The target is a plasmid stabilization protein from Bacteroidia.

Target sequence: MSYPVRYSTRAYTEYEEILEYVFENFGANVAAKIDRYFEEMIDHIAVNPYLYPYSNKKKNLRRCVISSQTTLYYRFNGEYVELASFRGNRMNPETLSL

Starting nanobody, numbered sequentially along the chain: QVQLVESGGGLVQAGGSLRLSCAVSGRTSSLKYVGWFRQAPGKEREFVAGIHAKLGFTYVADSAKGRFTISRDNAKNSVYLQMDSLKPEDTALYYCAAQDGREVRLRESVEAYDYWGQGTQVTVSS

Predicted starting complex, target first:
């Protein structure tokens, strides 16, 4: 059982920028691995939206350090998870020591 | 919205090759993945291969690795499945499908795809 997960416009843009950076600098295989890893981590949030702590409780904003270089911020409204932002610098395969 | 039309199915002997095509039309700018699924008689529909609509990197199911290759031609708005070393167990109805990028869903799940073609039959004889 899991909740629907949706990108905000900002999060979608930021996620696609991360994948594009990885694709251009490290190639298609690494980009595919990162995309799969992020989707799996996001699925953990979909199963239990309360899994990660608030970064700002008043704004209902929760924070997941999804990799050593990237932090995912999200909200849960009781019906679905909204991915609010992926924050961080450029993705590096060595920092994704998955 | 988005329309998907498969073609290229047919009868082929084991060990042979076949190339499936999926013509993709409509409002395609929001698509995240285009993929191929298949359904053998009495079985559930299963993921075969997918391609990231914008960046073109690919995913192939374990049962098809080394034998099937997914690709695209942006000029023709088409996605292809090249199937080599075909086996009788590859016999199935093959569907092209597309996933809208607005929701995060597992790319290999049937429920993750919003648009479907009518399917094209592939039959592999011994």
């Amino acid at each position: 059982m899991s909740y629907p997960v949706r990108y905000s416009t900002r999060a979608y843009t930021e996620y696609e920028e991360i994948l594009e950076y990885v694709f251009e600098n490290f190639g298609a295989n690494v980009a595919a691995k990162i995309d799969r890893y992020f989707e799996e981590m996001i699925d953990h949030i979909a199963v239990n939206p309360y899994l990660y702590p608030y970064s700002n409780k008043k704004k209902n904003l929760r924070r997941c350090v999804i990799s050593s270089q990237t932090t995912l911020y999200y909200r849960f409204n009781g019906e679905y998870v909204e991915l609010a932002s992926f924050r961080g610098n450029r993705m590096n395969p060595e920092t994704l020591s998955l | 919205q988005v329309q998907l039309v498969e073609s290229g199915g047919g009868l082929v002997q084991a060990g042979g090759s076949l190339r499936l095509s999926c013509a993709v039309s409509g409002r395609t700018s929001s698509l995240k993945y285009v993929g191929w699924f298949r359904q053998a008689p009495g079985k559930e529909r299963e993921f075969v291969a997918g391609i990231h609509a914008k960046l073109g990197f690919t995913y192939v199911a374990d049962s098809a690795k080394g034998r099937f290759t997914i690709s695209r031609d942006n000029a023709k708005n088409s996605v292809y499945l090249q199937m080599d070393s075909l086996k009788p167990e590859d016999t199935a109805l093959y569907y092209c499908a597309a996933q809208d990028g607005r929701e995060v869903r597992l790319r290999e799940s049937v429920e993750a795809y919003d648009y479907w073609g009518q399917g094209t039959q592939v039959t592999v004889s011994s």

All structures and binding effects here are computed rather than measured, so they may be mistaken.

## Variant 1: positions 54, 57, 106

With Lys54Tyr, Phe57Gly and Leu106Ile in the nanobody, predicted affinity decreases sharply. Phe57, in CDR2, lies against a helical patch of target Phe23, Ala28, Ala31, Ala32 and Asp35, while the other two positions only graze the target. Glycine probably leaves this largely nonpolar patch uncovered. The starting sequence remains the working design.

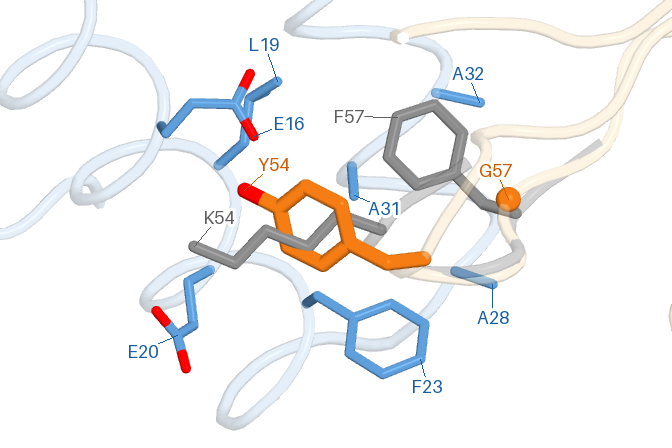
Phe57Gly and Lys54Tyr overlaid on the earlier pose near target Glu20 and Phe23, with old side chains gray, new ones orange and target residues blue. Only one of the repeated predictions is pictured each time, with dashes for its possible hydrogen bonds; only those that persist from model to model count as bonds in the text.

## Variant 2: positions 58, 59

Thr58Ile and Tyr59Phe greatly improve predicted binding, and both are kept. Position 58 skims target Ala32 before and after. Position 59 loses its contact with Ala32 and its hydrogen bond to target Asp35. Binder Arg107 gains a hydrogen bond to the Ala32 backbone and trades its salt bridge with target Glu39 for packing. These shifts do not readily explain so large a gain.

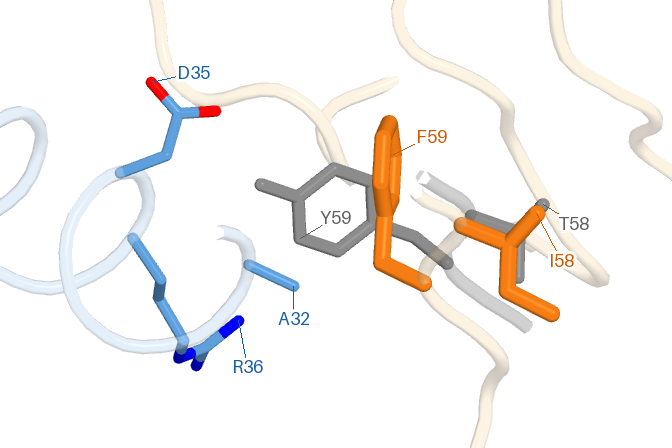
Tyr59Phe and Thr58Ile beside target Ala32, Asp35 and Arg36.

## Variant 3: positions 57, 105, 107

Phe57Tyr, Arg105Ala and Arg107Lys make the nanobody much less likely to bind, by the model, and no reliable complex emerges. Tyrosine brings a hydroxyl to the nonpolar patch. Lysine keeps the charge of CDR3's Arg107 but may not reproduce its bonds to target Ala32 and Asp35.

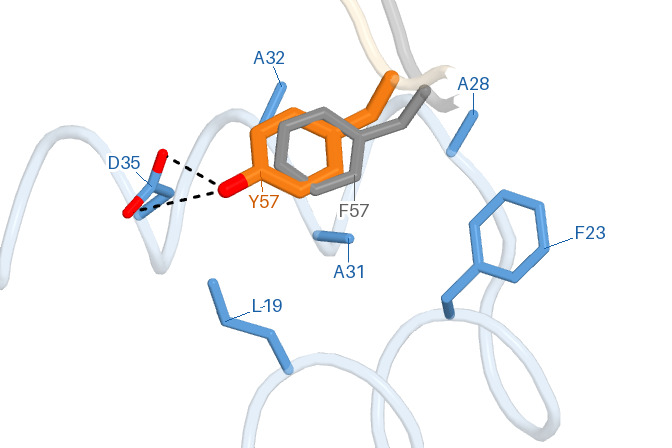
Phe57Tyr among target Leu19, Phe23, Ala31 and Ala32.

## Variant 4: positions 33, 55

Computed binding goes down steeply with Tyr33His and Leu55Met. In the working design, CDR1's Tyr33 hydrogen-bonds to target Asp35 and Glu39, and CDR2's Leu55 rests against target Leu19 and Glu20. The variant's placement is uncertain, and the two effects cannot be separated.

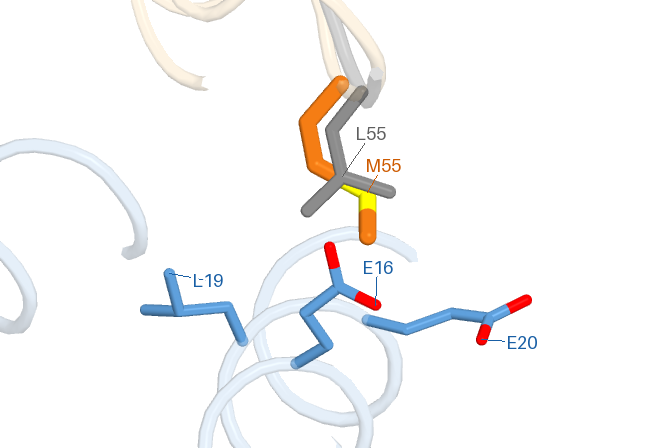
Leu55Met near target Glu16, Leu19 and Glu20.

## Variant 5: positions 32, 33, 107

Lys32Gly, Tyr33Asn and Arg107Gly leave predicted binding greatly reduced. Lys32 normally hydrogen-bonds to target Tyr7, while the other two engage target Asp35 and Glu39. Shortening all three plausibly dismantles this polar network, and the glycines may loosen their loops.

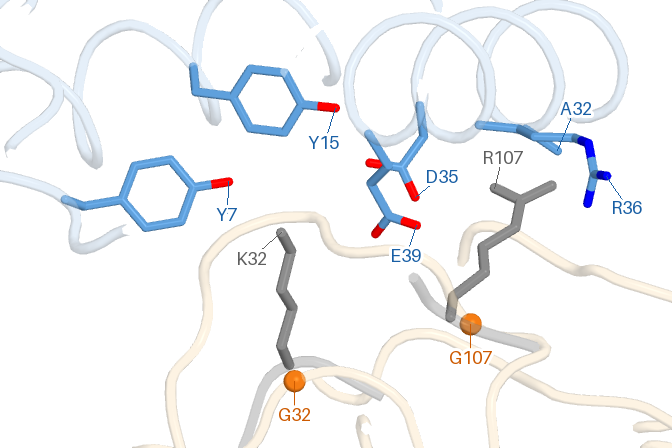
Arg107Gly and Lys32Gly on the earlier pose, with target Tyr7, Asp35 and Glu39.

## Variant 6: positions 55, 57

Leu55Arg and Phe57Lys bring a large decrease in predicted affinity. The original pair covers target Leu19, Phe23 and the nearby alanines. Although acidic residues border this patch, burying charges on its nonpolar center is probably costly.

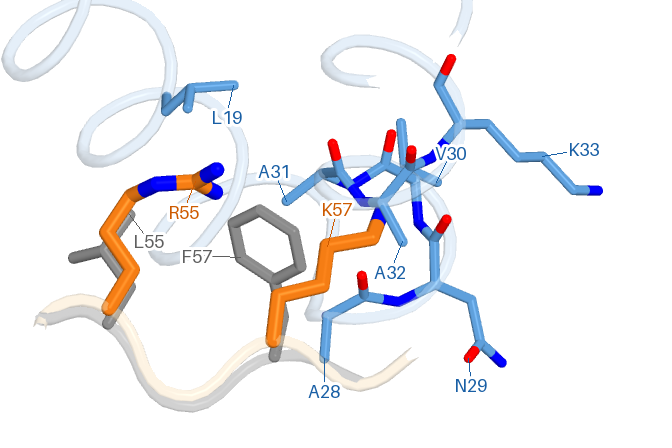
Phe57Lys and Leu55Arg on the earlier pose, near target Leu19, Ala28 and Ala32.

## Variant 7: positions 32, 55, 107

Carrying Lys32Leu, Leu55Ile and Arg107Gln, the nanobody is far less likely to bind, by the model. Leucine's side chain cannot hydrogen-bond to target Tyr7, isoleucine changes the shape facing target Leu19, and neutral glutamine cannot keep the salt bridge to target Asp35. Any of these could contribute.

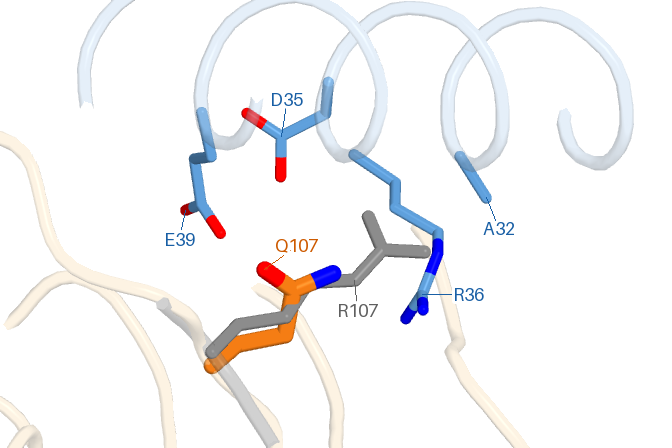
Arg107Gln on the earlier pose, beside target Asp35, Arg36 and Glu39.

## Variant 8: positions 58, 59, 112

Ile58Thr and Phe59Tyr restore the starting residues alongside Ala112Gly, and computed binding goes far down. Tyr59 regains its hydrogen bond to target Asp35, but the binder loses Tyr33's hydrogen bond to target Glu39 and salt bridges to target Glu16 and Arg6. Position 112 makes no lasting contact either way. The result supports variant 2, though the glycine may also matter.

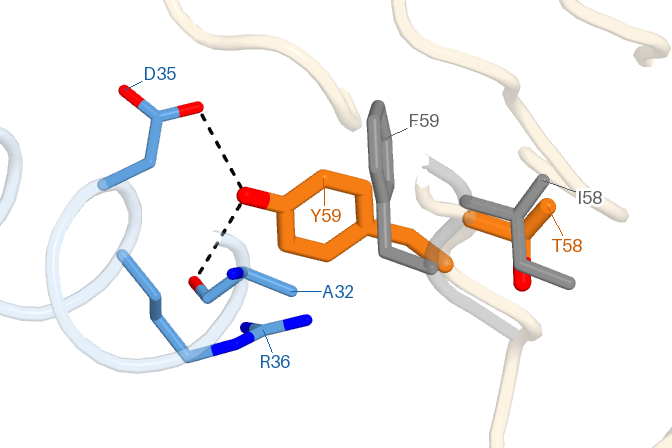
Phe59Tyr and Ile58Thr with target Ala32, Asp35 and Arg36.

## Variant 9: positions 101, 105

Predicted binding is strongly reduced by Gly101Asp and Arg105Lys in CDR3. Position 101 loses faint contacts with target Tyr7 and Tyr12, while position 105 still brushes target Glu39. The contacts explain little, though a carboxylate may be poorly suited to that aromatic neighborhood.

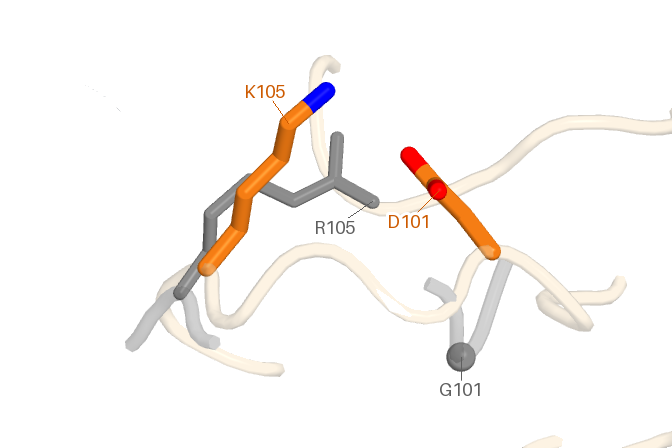
Gly101Asp and Arg105Lys, with no target residue close enough to draw.

## Variant 10: positions 52, 102, 104

His52Lys, Arg102Leu and Val104Ala increase predicted affinity and enter the working design. Where His52 only grazed target Leu19, lysine hydrogen-bonds to target Tyr12 and forms a salt bridge with target Glu16. Leu102 adds packing against target Tyr7 and Tyr12, while Ala104 gives up target Ile42.

Positions 102 and 104 keep their backbone hydrogen bonds to the target strand at Tyr7 and Val5, a pairing that can survive side-chain changes. The new contacts seem to outweigh the losses, which include binder Lys32's hydrogen bond and the salt bridges of binder Lys54 and Glu103.

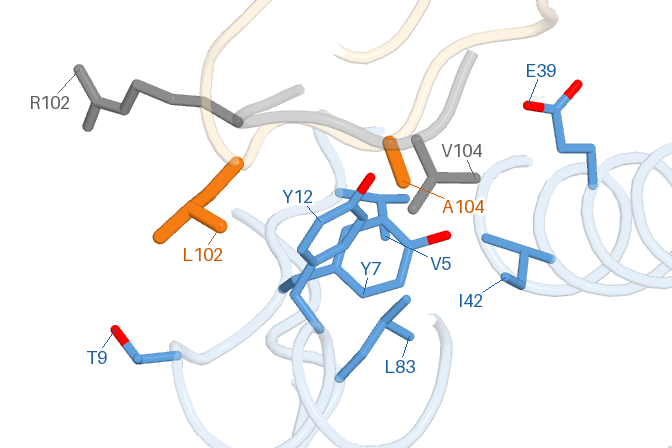
Val104Ala and Arg102Leu along target Val5, Tyr7, Tyr12 and Ile42.

## Variant 11: positions 58, 99

With Ile58Thr and Gln99Arg, computed binding goes down substantially. Both new residues meet the target only lightly, yet binder Phe57, Leu106 and Arg107 lose packing against target Leu19, Asp43 and Glu39, respectively. Taken with variants 2 and 8, this suggests that Ile58 supports the interface indirectly, although none changes it alone.

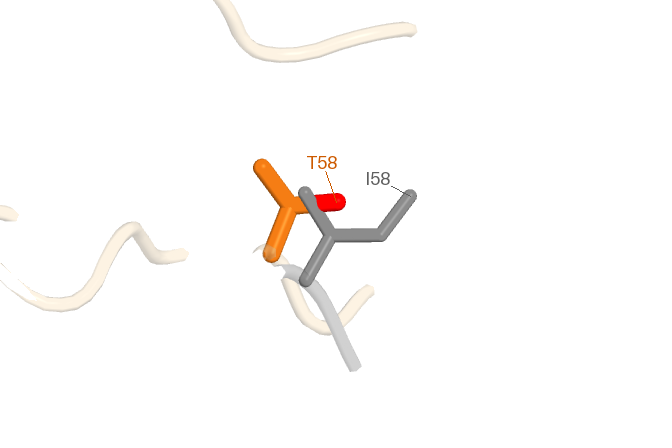
Ile58Thr, with no target residue within drawing range.

## Variant 12: positions 52, 57, 105

Lys52Ile, Phe57Asp and Arg105Asn sharply reduce predicted binding. Isoleucine cannot make Lys52's polar bonds to target Tyr12 and Glu16. Aspartate at 57 replaces a broad ring with a negative charge beside target Asp35, probably adding repulsion to the loss of packing.

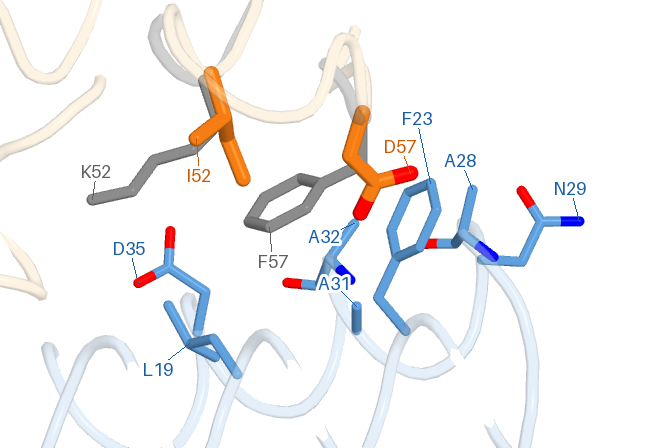
Phe57Asp and Lys52Ile on the earlier pose, near target Leu19, Phe23 and Asp35.

## Variant 13: positions 32, 105, 106

By the model, Lys32Tyr, Arg105Lys and Leu106Phe make binding much less likely. Lys32 had been lying against target Tyr12, and Leu106 against target Glu39 and Asp43. Aromatic rings may crowd these sites, but there is no dependable structure to confirm it.

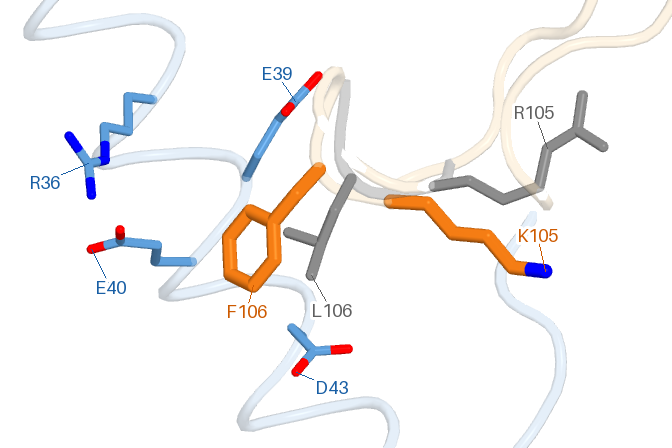
Leu106Phe and Arg105Lys on the earlier pose, beside target Glu39 and Asp43.

## Variant 14: positions 102, 107

Predicted affinity decreases greatly with Leu102Val and Arg107Tyr. The shorter valine may fail to span target Tyr7 and Tyr12 as leucine does, and tyrosine lacks the charge that pairs Arg107 with target Asp35.

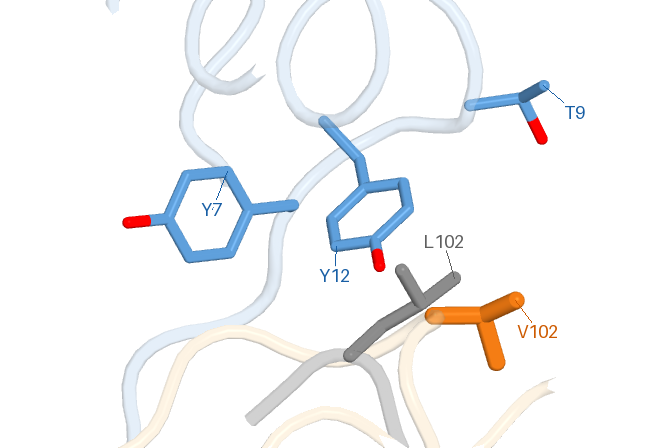
Leu102Val facing target Tyr7, Thr9 and Tyr12.

## Variant 15: positions 33, 55, 102

Tyr33Phe, Leu55Glu and Leu102Met send computed binding far down. Phenylalanine lacks the hydroxyl that bonds to target Asp35 and Glu39, and methionine puts a more flexible chain against the target tyrosines. Glutamate at 55 is a plausible culprit, since it would face the target's nonpolar Leu19 and like-charged Glu20.

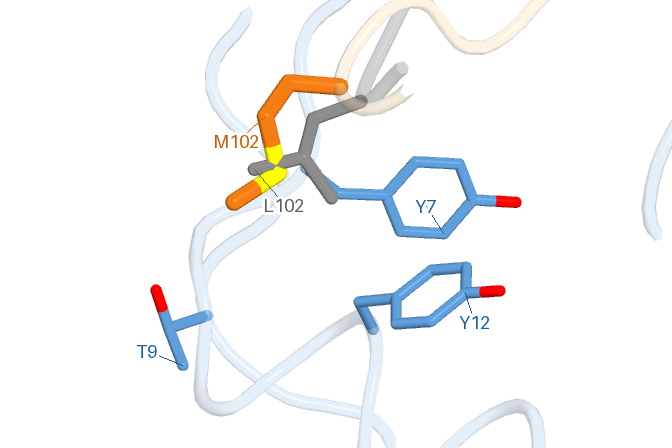
Leu102Met next to target Tyr7, Thr9 and Tyr12.

## Variant 16: positions 32, 57, 104

After Lys32Ile, Phe57Ile and Ala104Val, predicted binding is much reduced. Ile32 retains contact with target Tyr12, and Val104 recovers target Ile42. Ile57, however, covers only target Ala31 and Ala32, abandoning Leu19, Phe23, Ala28 and Asp35. That smaller footprint is the likeliest cause, though binder Lys52 also switches partners and binder Leu106 leaves target Asp43.

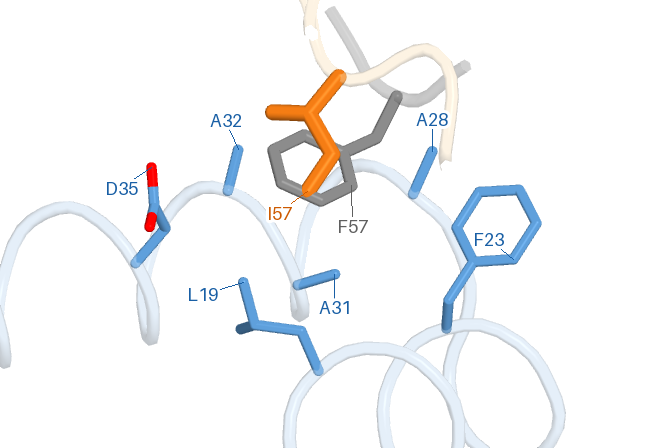
Phe57Ile amid target Leu19, Phe23, Ala31 and Ala32.

## Variant 17: positions 33, 59, 101

Computed binding goes up with Tyr33His, Phe59Trp and Gly101Ile, and all are carried forward. Ile101 settles against target Tyr12, which binder Lys32 leaves. Neither His33 nor Trp59 holds a steady contact, so Tyr33's hydrogen bonds appear dispensable here.

Binder Lys52 moves from target Tyr12 and Glu16 to Asp35, while binder Lys54 and Asp100 gain salt bridges to target Glu20 and Arg6, respectively. Nonpolar cover for Tyr12 is a reasonable explanation, but no mutation is tested alone.

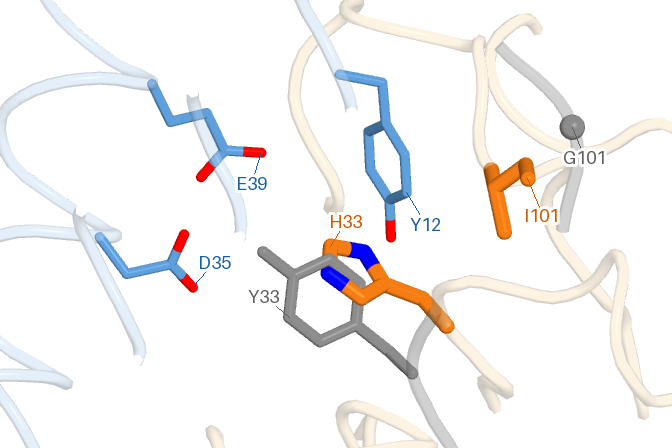
Tyr33His and Gly101Ile with target Tyr12, Asp35 and Glu39.

## Variant 18: positions 101, 102, 107

Ile101Gly, Leu102Gly and Arg107Val decrease predicted affinity by a wide margin. The glycines remove the side chains covering target Tyr7 and Tyr12 and may loosen the backbone pairing. Valine cannot preserve the salt bridge that Arg107 now makes with target Glu39.

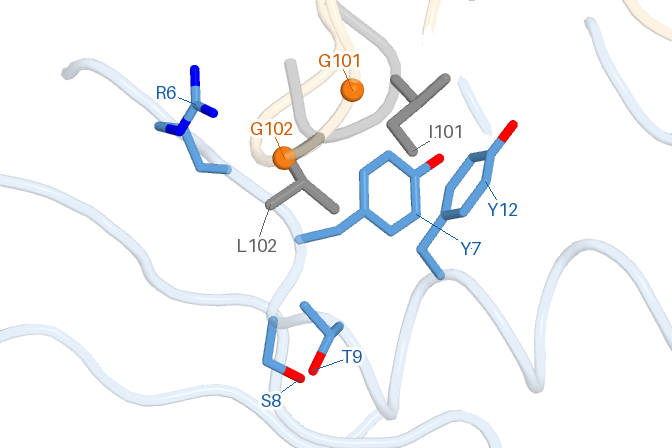
Leu102Gly and Ile101Gly on the earlier pose, near target Arg6, Tyr7 and Tyr12.

## The resulting design

Variant 17 is the best overall, with a confidently modelled interface and predicted binding greatly improved over the start. It carries Tyr33His, His52Lys, Thr58Ile, Tyr59Trp, Gly101Ile, Arg102Leu and Val104Ala.

Final sequence: QVQLVESGGGLVQAGGSLRLSCAVSGRTSSLKHVGWFRQAPGKEREFVAGIKAKLGFIWVADSAKGRFTISRDNAKNSVYLQMDSLKPEDTALYYCAAQDILEARLRESVEAYDYWGQGTQVTVSS

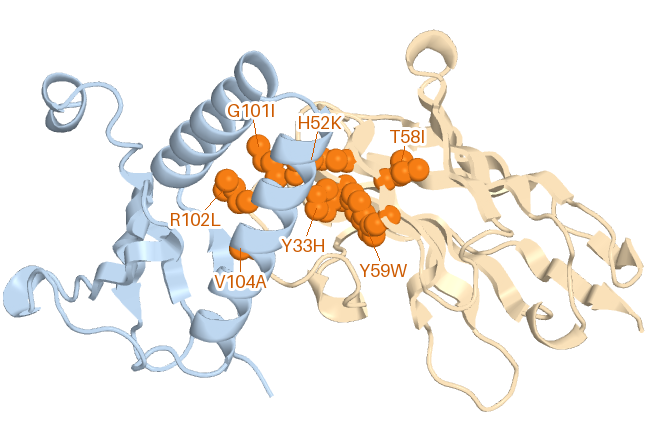
The final complex, with the target pale blue, the binder pale orange and side chains that differ from the start as orange spheres.

## What the target wants

Because mutations come in groups, preferences at single positions are inferences. The predictions favor a CDR3 whose backbone at 102 and 104 pairs with target Tyr7 and Val5, with aliphatic Ile101 and Leu102 covering target Tyr12. Alanine suffices at 104. In CDR2, they favor Leu55 and Phe57 over the target's nonpolar patch around Leu19, Phe23 and Ala31, backed by Ile58 and phenylalanine or tryptophan at 59.

Around these sites, the predictions favor complementary charges: binder Lys52, Lys54 and Arg107 toward the target's acidic helices, and binder Asp100, Glu103 and Glu108 toward target Arg6 and Arg36. Individual salt bridges come and go, but every variant replacing Arg107 or Phe57 is predicted to bind far worse. The predictions also argue against charge at 55, shorter side chains at 102 and a return to threonine at 58.